# Side-chain replacements in a nanobody against a Vibrio DUF2384 protein

An arginine projects from a helical stretch of the DUF2384 domain-containing protein of Vibrio, offering a binder both a positive charge and a long aliphatic stem. It shares the site with tyrosines, a methionine and an asparagine-rich loop. The binder considered here is a nanobody of 125 residues. All structures are predicted, and every effect on binding is computed from them rather than measured.

Target sequence: MDKTKQNATELLTQWGASAAQIESIFHLDSDDSLQTRVNLLFSISDCLHLLYRDENTRNRYMLAKNNGPYFEGRKPLEIIASGKMEDLTEVHARIRMMVCI

Starting nanobody: QVQLVESGGGLVQAGGSLRLACIASGRTSGIHNMAWFRQAPGKEREFVAAITLSSGSAYYGESVKGRFTISRDNAKNTVYLQMNRLKPEDTAVYFCAAMLPRLFVLEDEVFYDFWGQGTQVTVSS

The two are predicted to dock like this:
Amino acid sequence: MDKTKQNATELLTQWGASAAQIESIFHLDSDDSLQTRVNLLFSISDCLHLLYRDENTRNRYMLAKNNGPYFEGRKPLEIIASGKMEDLTEVHARIRMMVCI
Amino acid sequence: QVQLVESGGGLVQAGGSLRLACIASGRTSGIHNMAWFRQAPGKEREFVAAITLSSGSAYYGESVKGRFTISRDNAKNTVYLQMNRLKPEDTAVYFCAAMLPRLFVLEDEVFYDFWGQGTQVTVSS
Repeated sequence: MDKTKQNATELLTQWGASAAQIESIFHLDSDDSLQTRVNLLFSISDCLHLLYRDENTRNRYMLAKNNGPYFEGRKPLEIIASGKMEDLTEVHARIRMMVCI
Repeated sequence: QVQLVESGGGLVQAGGSLRLACIASGRTSGIHNMAWFRQAPGKEREFVAAITLSSGSAYYGESVKGRFTISRDNAKNTVYLQMNRLKPEDTAVYFCAAMLPRLFVLEDEVFYDFWGQGTQVTVSS
């Protein structure tokens, strides 16, 4: 299993991320955070596979307005496009909690 | 399994009102969100309104905000759409939809698990 920046970029494109959003998500000051971001993005993808059987639904989730707690009408993709590790981490945690129901 | 049955559609003059109802039956205890969508001839299906059954929180499409009100009666497993100040542009088949998972993506039809057959609303000028 090769969780690379290239493969994560393809994943983000499938979710509907713009080139600018992808650049923001991978805006890194050090190598230490790149693999962590990649791992979190693929962990989100894994959670979506458990939640939705339909690929079209999975690919639309991150770009769709989410009215749940924390999201408050924002699109998850727009939140993670801040480039902040805390935003990516929190979005991941919120989606992962849905797997437990 | 959940079945949804819409009622209350019909012909109405512009400026008038209609109240749609959607009655859910079957294994309804798992439904968390219900919504109305509409489809005019030759157009894509459009989000109208949604309601979270536990809290009663309501969400509206921009074209109907301020004119339509979604509400619920959990004892009757029914959701209502009060449509006021109707315009010819509101002419469409109105569909009720329900979402079983505890999900908050309310405005996108692909996330809704169950659908009614639809009820026609026609607004004449």

Numbering runs sequentially along each chain and follows no antibody scheme. The starting nanobody engages the target mainly through its third complementarity-determining region, CDR3. Its Leu103, Val105 and Phe111 cover a patch formed by target Tyr52, Thr57, Tyr61 and Met98, while its Phe104 lies along the target loop from Asn67 to Pro69. Binder Asp108 forms a salt bridge with the arginine, Arg60, against which binder Val110 also rests. From CDR2, Tyr59 touches target Asn67.

## Round 1: valine 110 to tyrosine

Changing binder valine 110 to tyrosine leaves predicted affinity about the same, and valine stays. Valine touches only target Arg60, whereas tyrosine also reaches Asn56 and Thr57 and hydrogen bonds to Asp54. The contacts do not explain why this wider footprint brings no benefit.

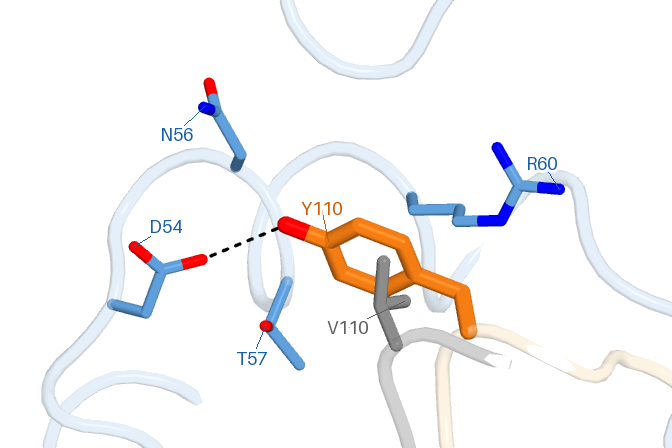
Binder valine 110 to tyrosine, with the old side chain in gray, the new one in orange, and target Asp54, Asn56, Thr57 and Arg60 in blue. The close-ups each come from a single predicted structure, whose polar contacts are dashed; a bond that most other predictions lack is treated as absent in the text.

## Round 2: methionine 99 to glutamine

The predicted effect of methionine 99 to glutamine is neutral, and the replacement is not kept. Neither side chain makes lasting contact with the target, which probably accounts for the indifference. Binder Val105 gains a contact with target Ala64, to no evident advantage.

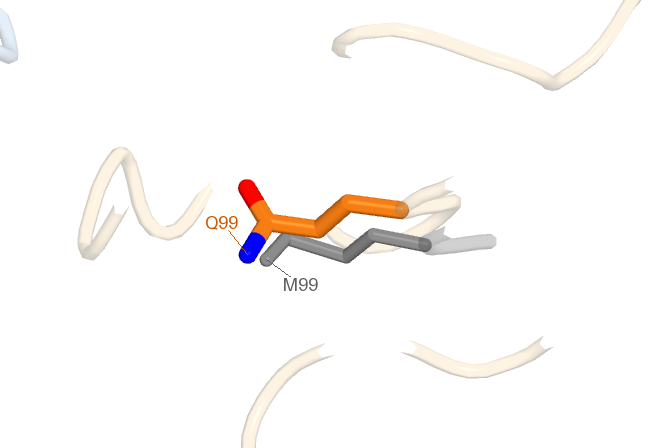
Binder methionine 99 to glutamine, with no target residue near enough to be drawn.

## Round 3: phenylalanine 104 to leucine

With phenylalanine 104 changed to leucine, the nanobody is predicted to bind more weakly, so phenylalanine remains. Leucine preserves the backbone hydrogen bond to target Asn67 and the packing against Asn67 and Gly68, but it no longer reaches Pro69. Aromatic rings stack well on proline, and losing that pairing is a plausible cause.

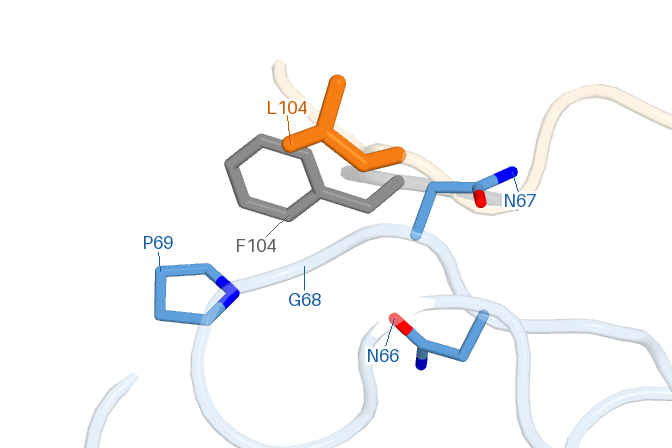
Binder phenylalanine 104 to leucine, beside target Asn66, Asn67, Gly68 and Pro69.

## Round 4: phenylalanine 111 to tryptophan

Phenylalanine 111 to tryptophan is expected to reduce affinity sharply and is discarded. The phenyl ring sits among target Tyr52, Thr57 and Tyr61, but the tryptophan variant cannot be placed reliably on the target. The larger indole may not fit the space between these residues.

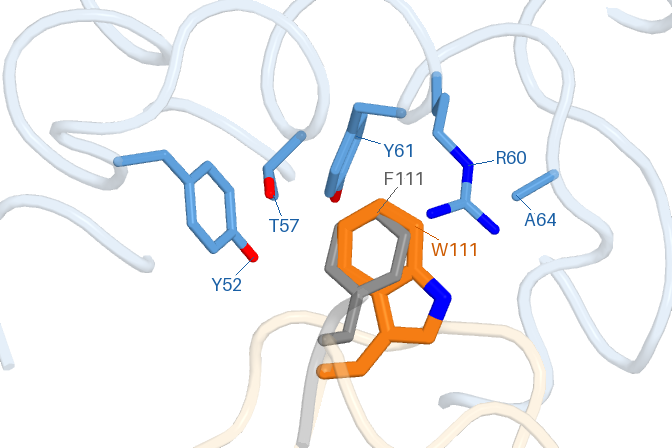
Binder phenylalanine 111 to tryptophan, with target Tyr52, Thr57, Arg60, Tyr61 and Ala64.

## Round 5: glutamate 107 to aspartate

For glutamate 107 to aspartate, the predicted effect is strongly negative, and the starting design stands. Glutamate only grazes target Lys65 and Asn67, yet shortening it by a methylene group, with no change in charge, leaves the complex without a dependable arrangement. Such faint contacts do not account for so large a loss.

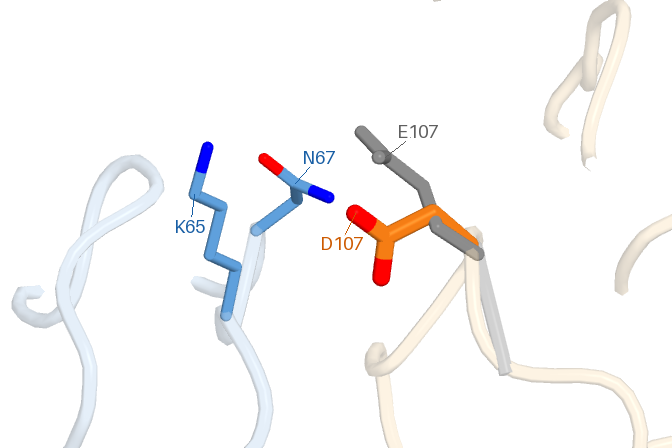
Binder glutamate 107 to aspartate, near target Lys65 and Asn67.

## Round 6: phenylalanine 104 to isoleucine

The replacement of phenylalanine 104 to isoleucine is expected to reduce affinity greatly and is dropped. Phenylalanine lies along target Asn67, Gly68 and Pro69, whereas isoleucine yields no well-defined complex. Like leucine it lacks a ring, and its branch close to the main chain may also disturb the backbone hydrogen bond to Asn67 that leucine preserves.

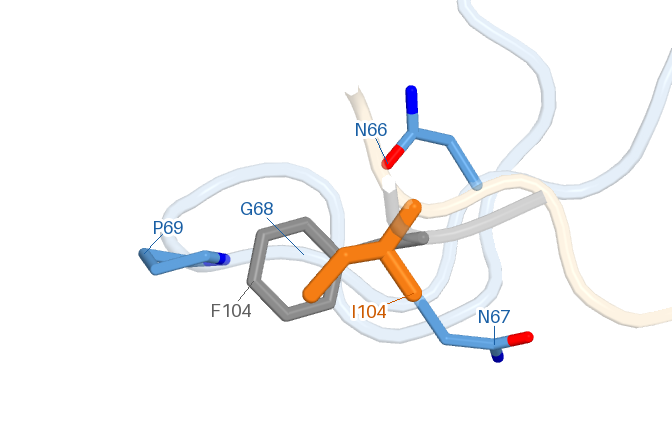
Binder phenylalanine 104 to isoleucine, beside the target loop from Asn66 to Pro69.

## Round 7: aspartate 108 to leucine and phenylalanine 111 to leucine

Together, aspartate 108 to leucine and phenylalanine 111 to leucine have a negative predicted effect, and the pair is not kept. The nanobody docks differently. Position 108 gives up its salt bridge with target Arg60 and merely brushes Asn66 and Met98, while position 111 leaves target Tyr52, Thr57 and Tyr61 for target Ile101. The original hold on the helix appears to be lost, though neither replacement can be blamed alone.

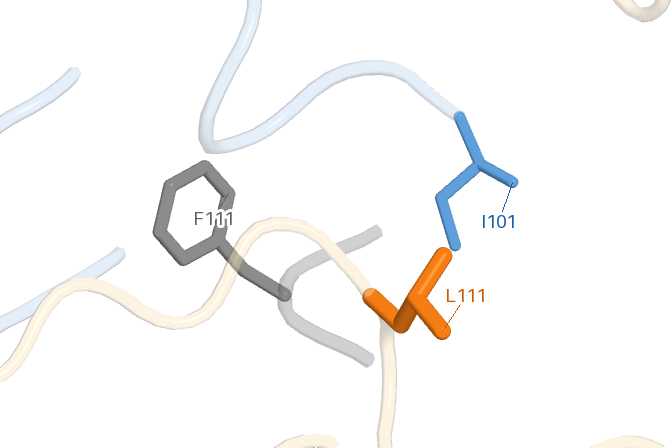
Binder phenylalanine 111 to leucine near target Ile101, with the old binder superimposed on the new pose.

## Round 8: leucine 103 to glutamine

Leucine 103 to glutamine is expected to enhance affinity, and this variant becomes the best design so far. Leucine rests against target Tyr52 and Met98, while glutamine keeps only the contact with Tyr52. Elsewhere, binder Glu107 settles against target Lys65. An amide may suit the partly polar surroundings of a tyrosine better than a hydrocarbon does, although no new hydrogen bond from it is evident at this stage.

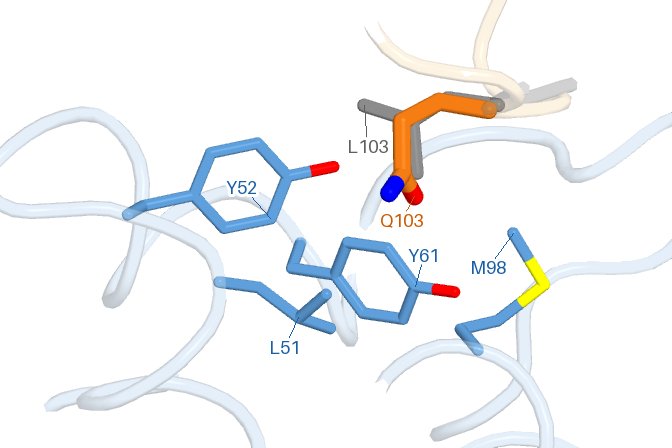
Binder leucine 103 to glutamine, with target Leu51, Tyr52, Tyr61 and Met98.

## Round 9: phenylalanine 111 to serine

Changing phenylalanine 111 to serine gives a nanobody predicted to bind far more weakly than the Gln103 design, which is retained. In that design the ring contacts target Tyr52, Thr57, Arg60 and Tyr61. With serine no credible docking emerges, presumably because a small polar group cannot cover this broad surface.

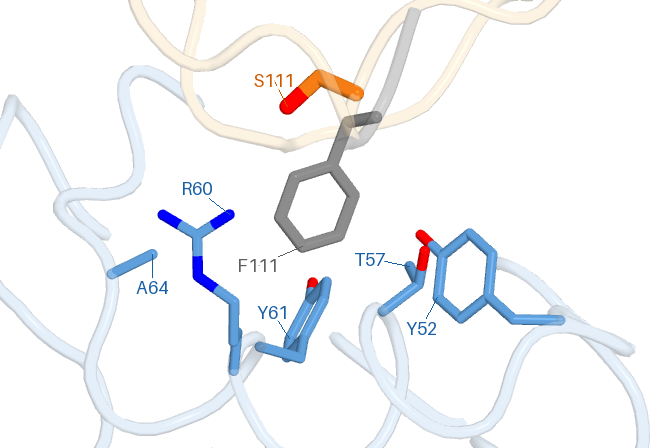
Binder phenylalanine 111 to serine, among target Tyr52, Thr57, Arg60, Tyr61 and Ala64.

## Round 10: glutamate 107 to aspartate and valine 110 to isoleucine

Combining glutamate 107 to aspartate with valine 110 to isoleucine is expected to reduce affinity severely, and neither is adopted. Glutamate at this point forms a salt bridge with target Lys65, which the shorter aspartate scarcely reaches. Isoleucine keeps valine's contacts with target Thr57 and Arg60 and adds Asn56, but binder Phe111 loses touch with Arg60. Round 5 suggests that aspartate could be enough to cause the loss, although isoleucine is not tested alone.

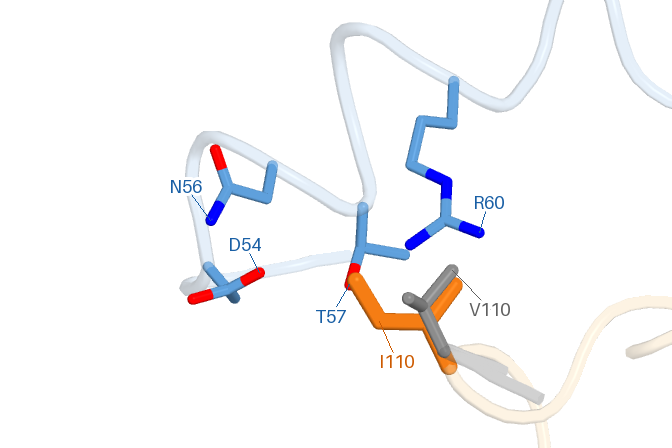
Binder valine 110 to isoleucine, with target Asp54, Asn56, Thr57 and Arg60.

## Round 11: phenylalanine 111 to isoleucine

A strongly negative effect is predicted for phenylalanine 111 to isoleucine, so the ring stays. Its packing against target Tyr52, Thr57, Arg60 and Tyr61 gives way to an uncertain placement of the whole nanobody. Since tryptophan and serine also fare badly, the site seems to need the size and flat shape of a phenyl ring as well as its hydrophobicity.

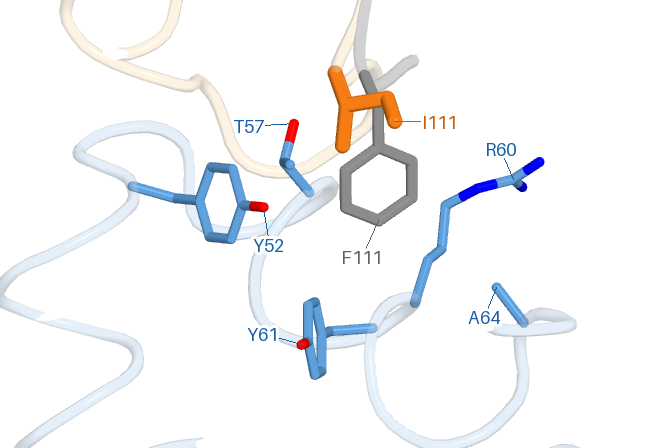
Binder phenylalanine 111 to isoleucine, with the variant superimposed on the earlier design's pose beside target Tyr52, Thr57, Arg60, Tyr61 and Ala64.

## Round 12: valine 105 to glycine

With valine 105 changed to glycine, the design is predicted to bind much more weakly and is set aside. Valine lies against target Tyr61 and Asn66, while the glycine variant has no trustworthy bound structure. Removing the side chain both eliminates that packing and frees the backbone, and either could unsettle CDR3.

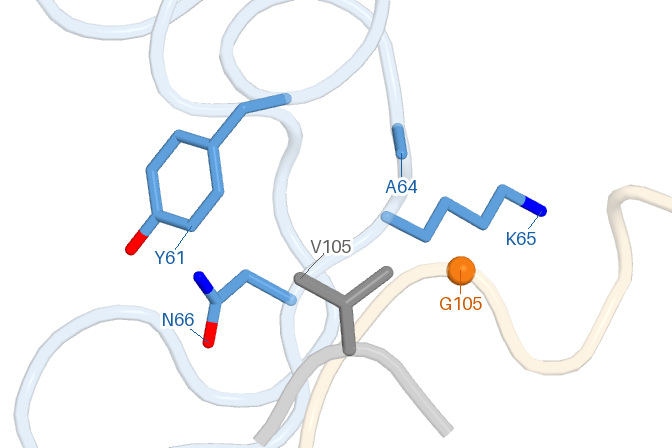
Binder valine 105 to glycine, with target Tyr61, Ala64, Lys65 and Asn66.

## Round 13: aspartate 108 to glycine and phenylalanine 111 to serine

The joint predicted effect of aspartate 108 to glycine and phenylalanine 111 to serine is strongly negative, and both are rejected. They remove the carboxylate that pairs with target Arg60 and the ring that meets target Tyr52, Thr57, Arg60 and Tyr61, leaving no reliable complex. Serine alone is similarly damaging in round 9, so little can be inferred about glycine.

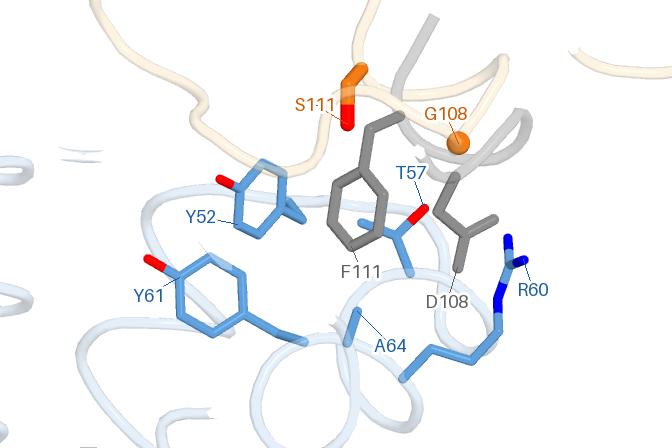
Binder phenylalanine 111 to serine and aspartate 108 to glycine, with target Tyr52, Thr57, Arg60, Tyr61 and Ala64.

## Round 14: proline 101 to lysine

The nanobody with proline 101 changed to lysine is predicted to bind more tightly, and Lys101 joins Gln103 in the best design so far. Proline has no persistent contact with the target, whereas lysine lies against target Tyr52. Its long aliphatic chain suits an aromatic surface, and release of proline's backbone constraint may also help. The gain comes despite loss of the salt bridge between binder Glu107 and target Lys65.

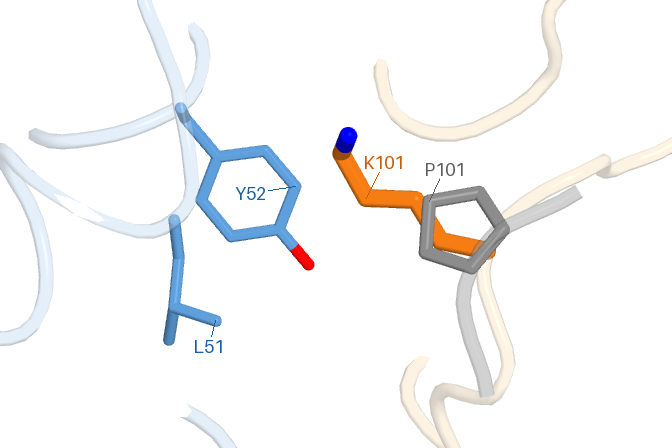
Binder proline 101 to lysine, next to target Leu51 and Tyr52.

## Round 15: phenylalanine 104 to tyrosine and aspartate 108 to leucine

Phenylalanine 104 to tyrosine and aspartate 108 to leucine are together expected to enhance affinity, and both are carried forward. Tyrosine maintains the ring's contacts with target Gly68, Pro69 and Met98 but releases Asn67, whose backbone now pairs with binder Val105. Leucine exchanges the salt bridge to target Arg60 for packing against Arg60 and Ala64, plausibly using the arginine's stem as a nonpolar surface.

Neighbouring binder residues adjust as well. Lys101 reaches target Leu51, Gln103 trades packing on target Tyr52 for a hydrogen bond to it, and Val105 leaves target Tyr61. The benefit cannot be assigned to either replacement, but it shows that the salt bridge is dispensable in this setting.

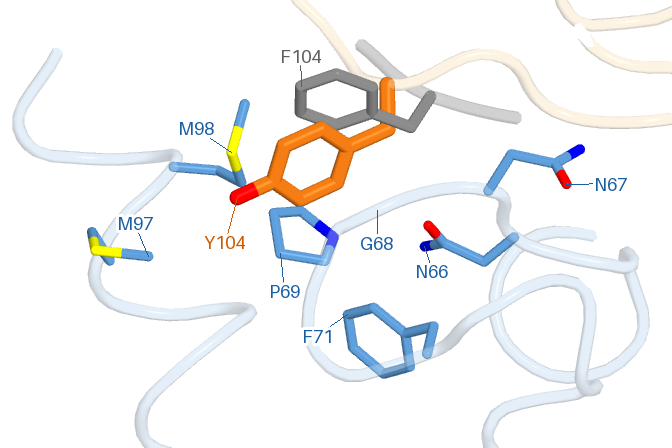
Binder phenylalanine 104 to tyrosine, with target residues including Asn67, Gly68, Pro69 and Met98.

## Round 16: valine 110 to threonine

Valine 110 to threonine has a large negative predicted effect and is not retained. Valine's packing against target Thr57 and Arg60 is replaced by a hydrogen bond to Thr57, and the nanobody shifts. Binder Glu62 gains a salt bridge to target Lys65 and binder Tyr104 gains hydrogen bonds to target Asn67, but binder Lys101 loses target Leu51 and Tyr52. Packing on Arg60, which the tolerated tyrosine of round 1 preserves, seems to matter more here than a hydrogen bond.

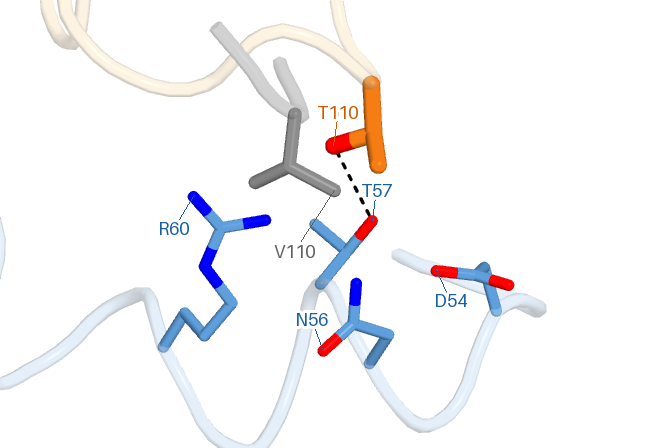
Binder valine 110 to threonine, beside target Asp54, Asn56, Thr57 and Arg60.

## Round 17: lysine 101 to arginine

Changing lysine 101 to arginine is expected to reduce affinity steeply, so lysine remains. Lysine lies against target Leu51 and Tyr52 and donates a hydrogen bond to the Leu51 backbone, whereas arginine finds no stable partner. The nanobody moves, gaining the same Glu62 and Tyr104 interactions as in round 16, while its Gln103 loses target Tyr61 and its Tyr104 loses target Met98. Positive charge alone is apparently insufficient, and the broad guanidinium group may not fit where the amine does.

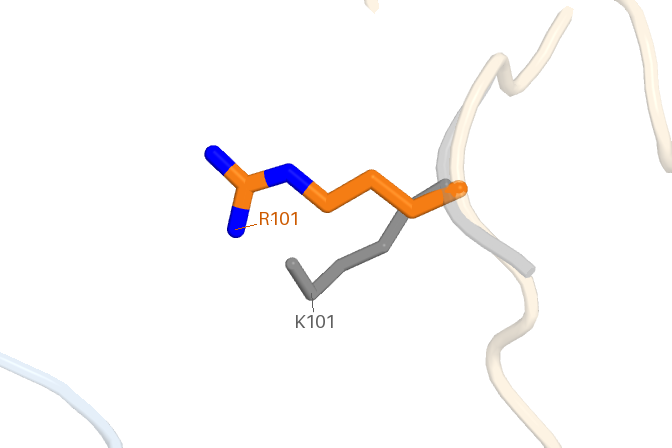
Binder lysine 101 to arginine, with the old binder superimposed on the new pose and no target residue near enough to be drawn.

## Round 18: glutamate 107 to aspartate

In the best design so far, glutamate 107 to aspartate makes no appreciable difference to predicted affinity, and glutamate is kept. Both residues rest against target Lys65 and pair with it backbone to backbone. Aspartate loses the hydrogen bond to target Asn67 but adds one to the Lys65 backbone. The contrast with rounds 5 and 10 may arise because this position is now held through its main chain, making side-chain length less important.

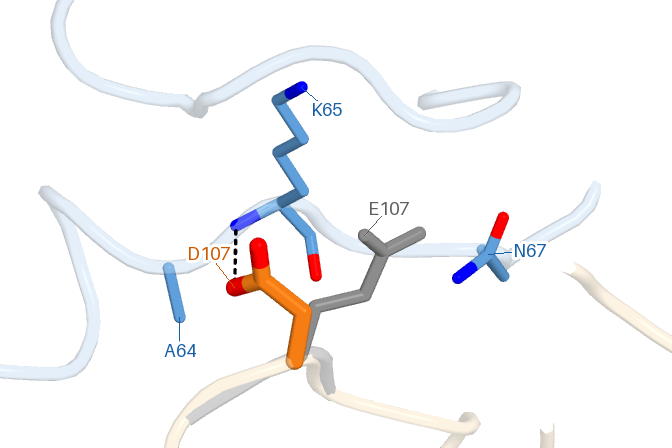
Binder glutamate 107 to aspartate, with target Ala64, Lys65 and Asn67.

## Round 19: glutamine 103 to isoleucine

With glutamine 103 changed to isoleucine, the nanobody is predicted to bind far more weakly, and the replacement is discarded. Glutamine by now hydrogen bonds to target Tyr52 and Tyr61 and lies against Tyr61 and Met98. Isoleucine holds no lasting contact. Binder Val105 also loses a hydrogen bond to target Asn67, and binder Phe111 parts from target Ala64. Taken with round 8, this suggests that the tyrosines favor a polar partner at this position.

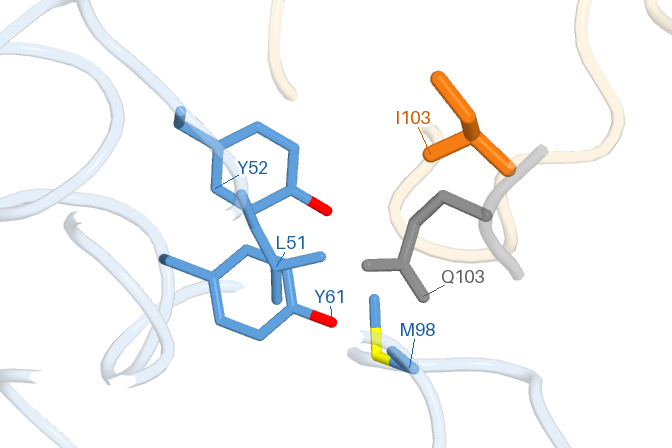
Binder glutamine 103 to isoleucine, among target Leu51, Tyr52, Tyr61 and Met98.

## The resulting design

The best design overall is that of round 15, which combines proline 101 to lysine, leucine 103 to glutamine, phenylalanine 104 to tyrosine and aspartate 108 to leucine. It is predicted to bind far more tightly than the starting nanobody, and its interface is modelled with confidence.

Final sequence: QVQLVESGGGLVQAGGSLRLACIASGRTSGIHNMAWFRQAPGKEREFVAAITLSSGSAYYGESVKGRFTISRDNAKNTVYLQMNRLKPEDTAVYFCAAMLKRQYVLELEVFYDFWGQGTQVTVSS

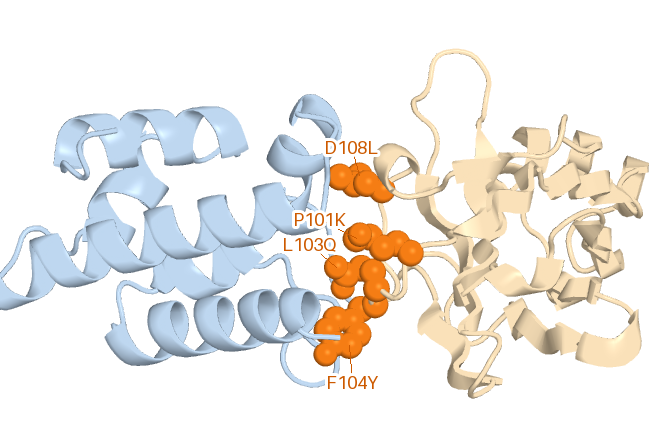
The whole final complex, with the target in pale blue, the binder in pale orange and the side chains that differ from the start as orange spheres.

## What the target asks of a binder

The predictions favor an interface carried by CDR3, from binder position 101 to 111. Against the target helix they favor phenylalanine at 111, supported by a residue at 110 that packs against target Arg60, for which valine is sufficient. Around target Tyr52 they favor side chains that combine packing with hydrogen bonding, namely lysine at 101 and glutamine at 103. Along the target loop they favor an aromatic ring at 104 over Gly68 and Pro69, with binder Val105 and Glu107 pairing with the target backbone. Tyrosine at 104 and leucine at 108 are supported as a pair.

The predictions disfavor larger, smaller or aliphatic substitutes for binder Phe111, aliphatic residues at 103 and 104, and glycine at 105. Even conservative replacements call for caution: arginine at 101 and threonine at 110 are expected to reduce affinity greatly, and aspartate at 107 is tolerated only in the design where that position is already anchored through its backbone.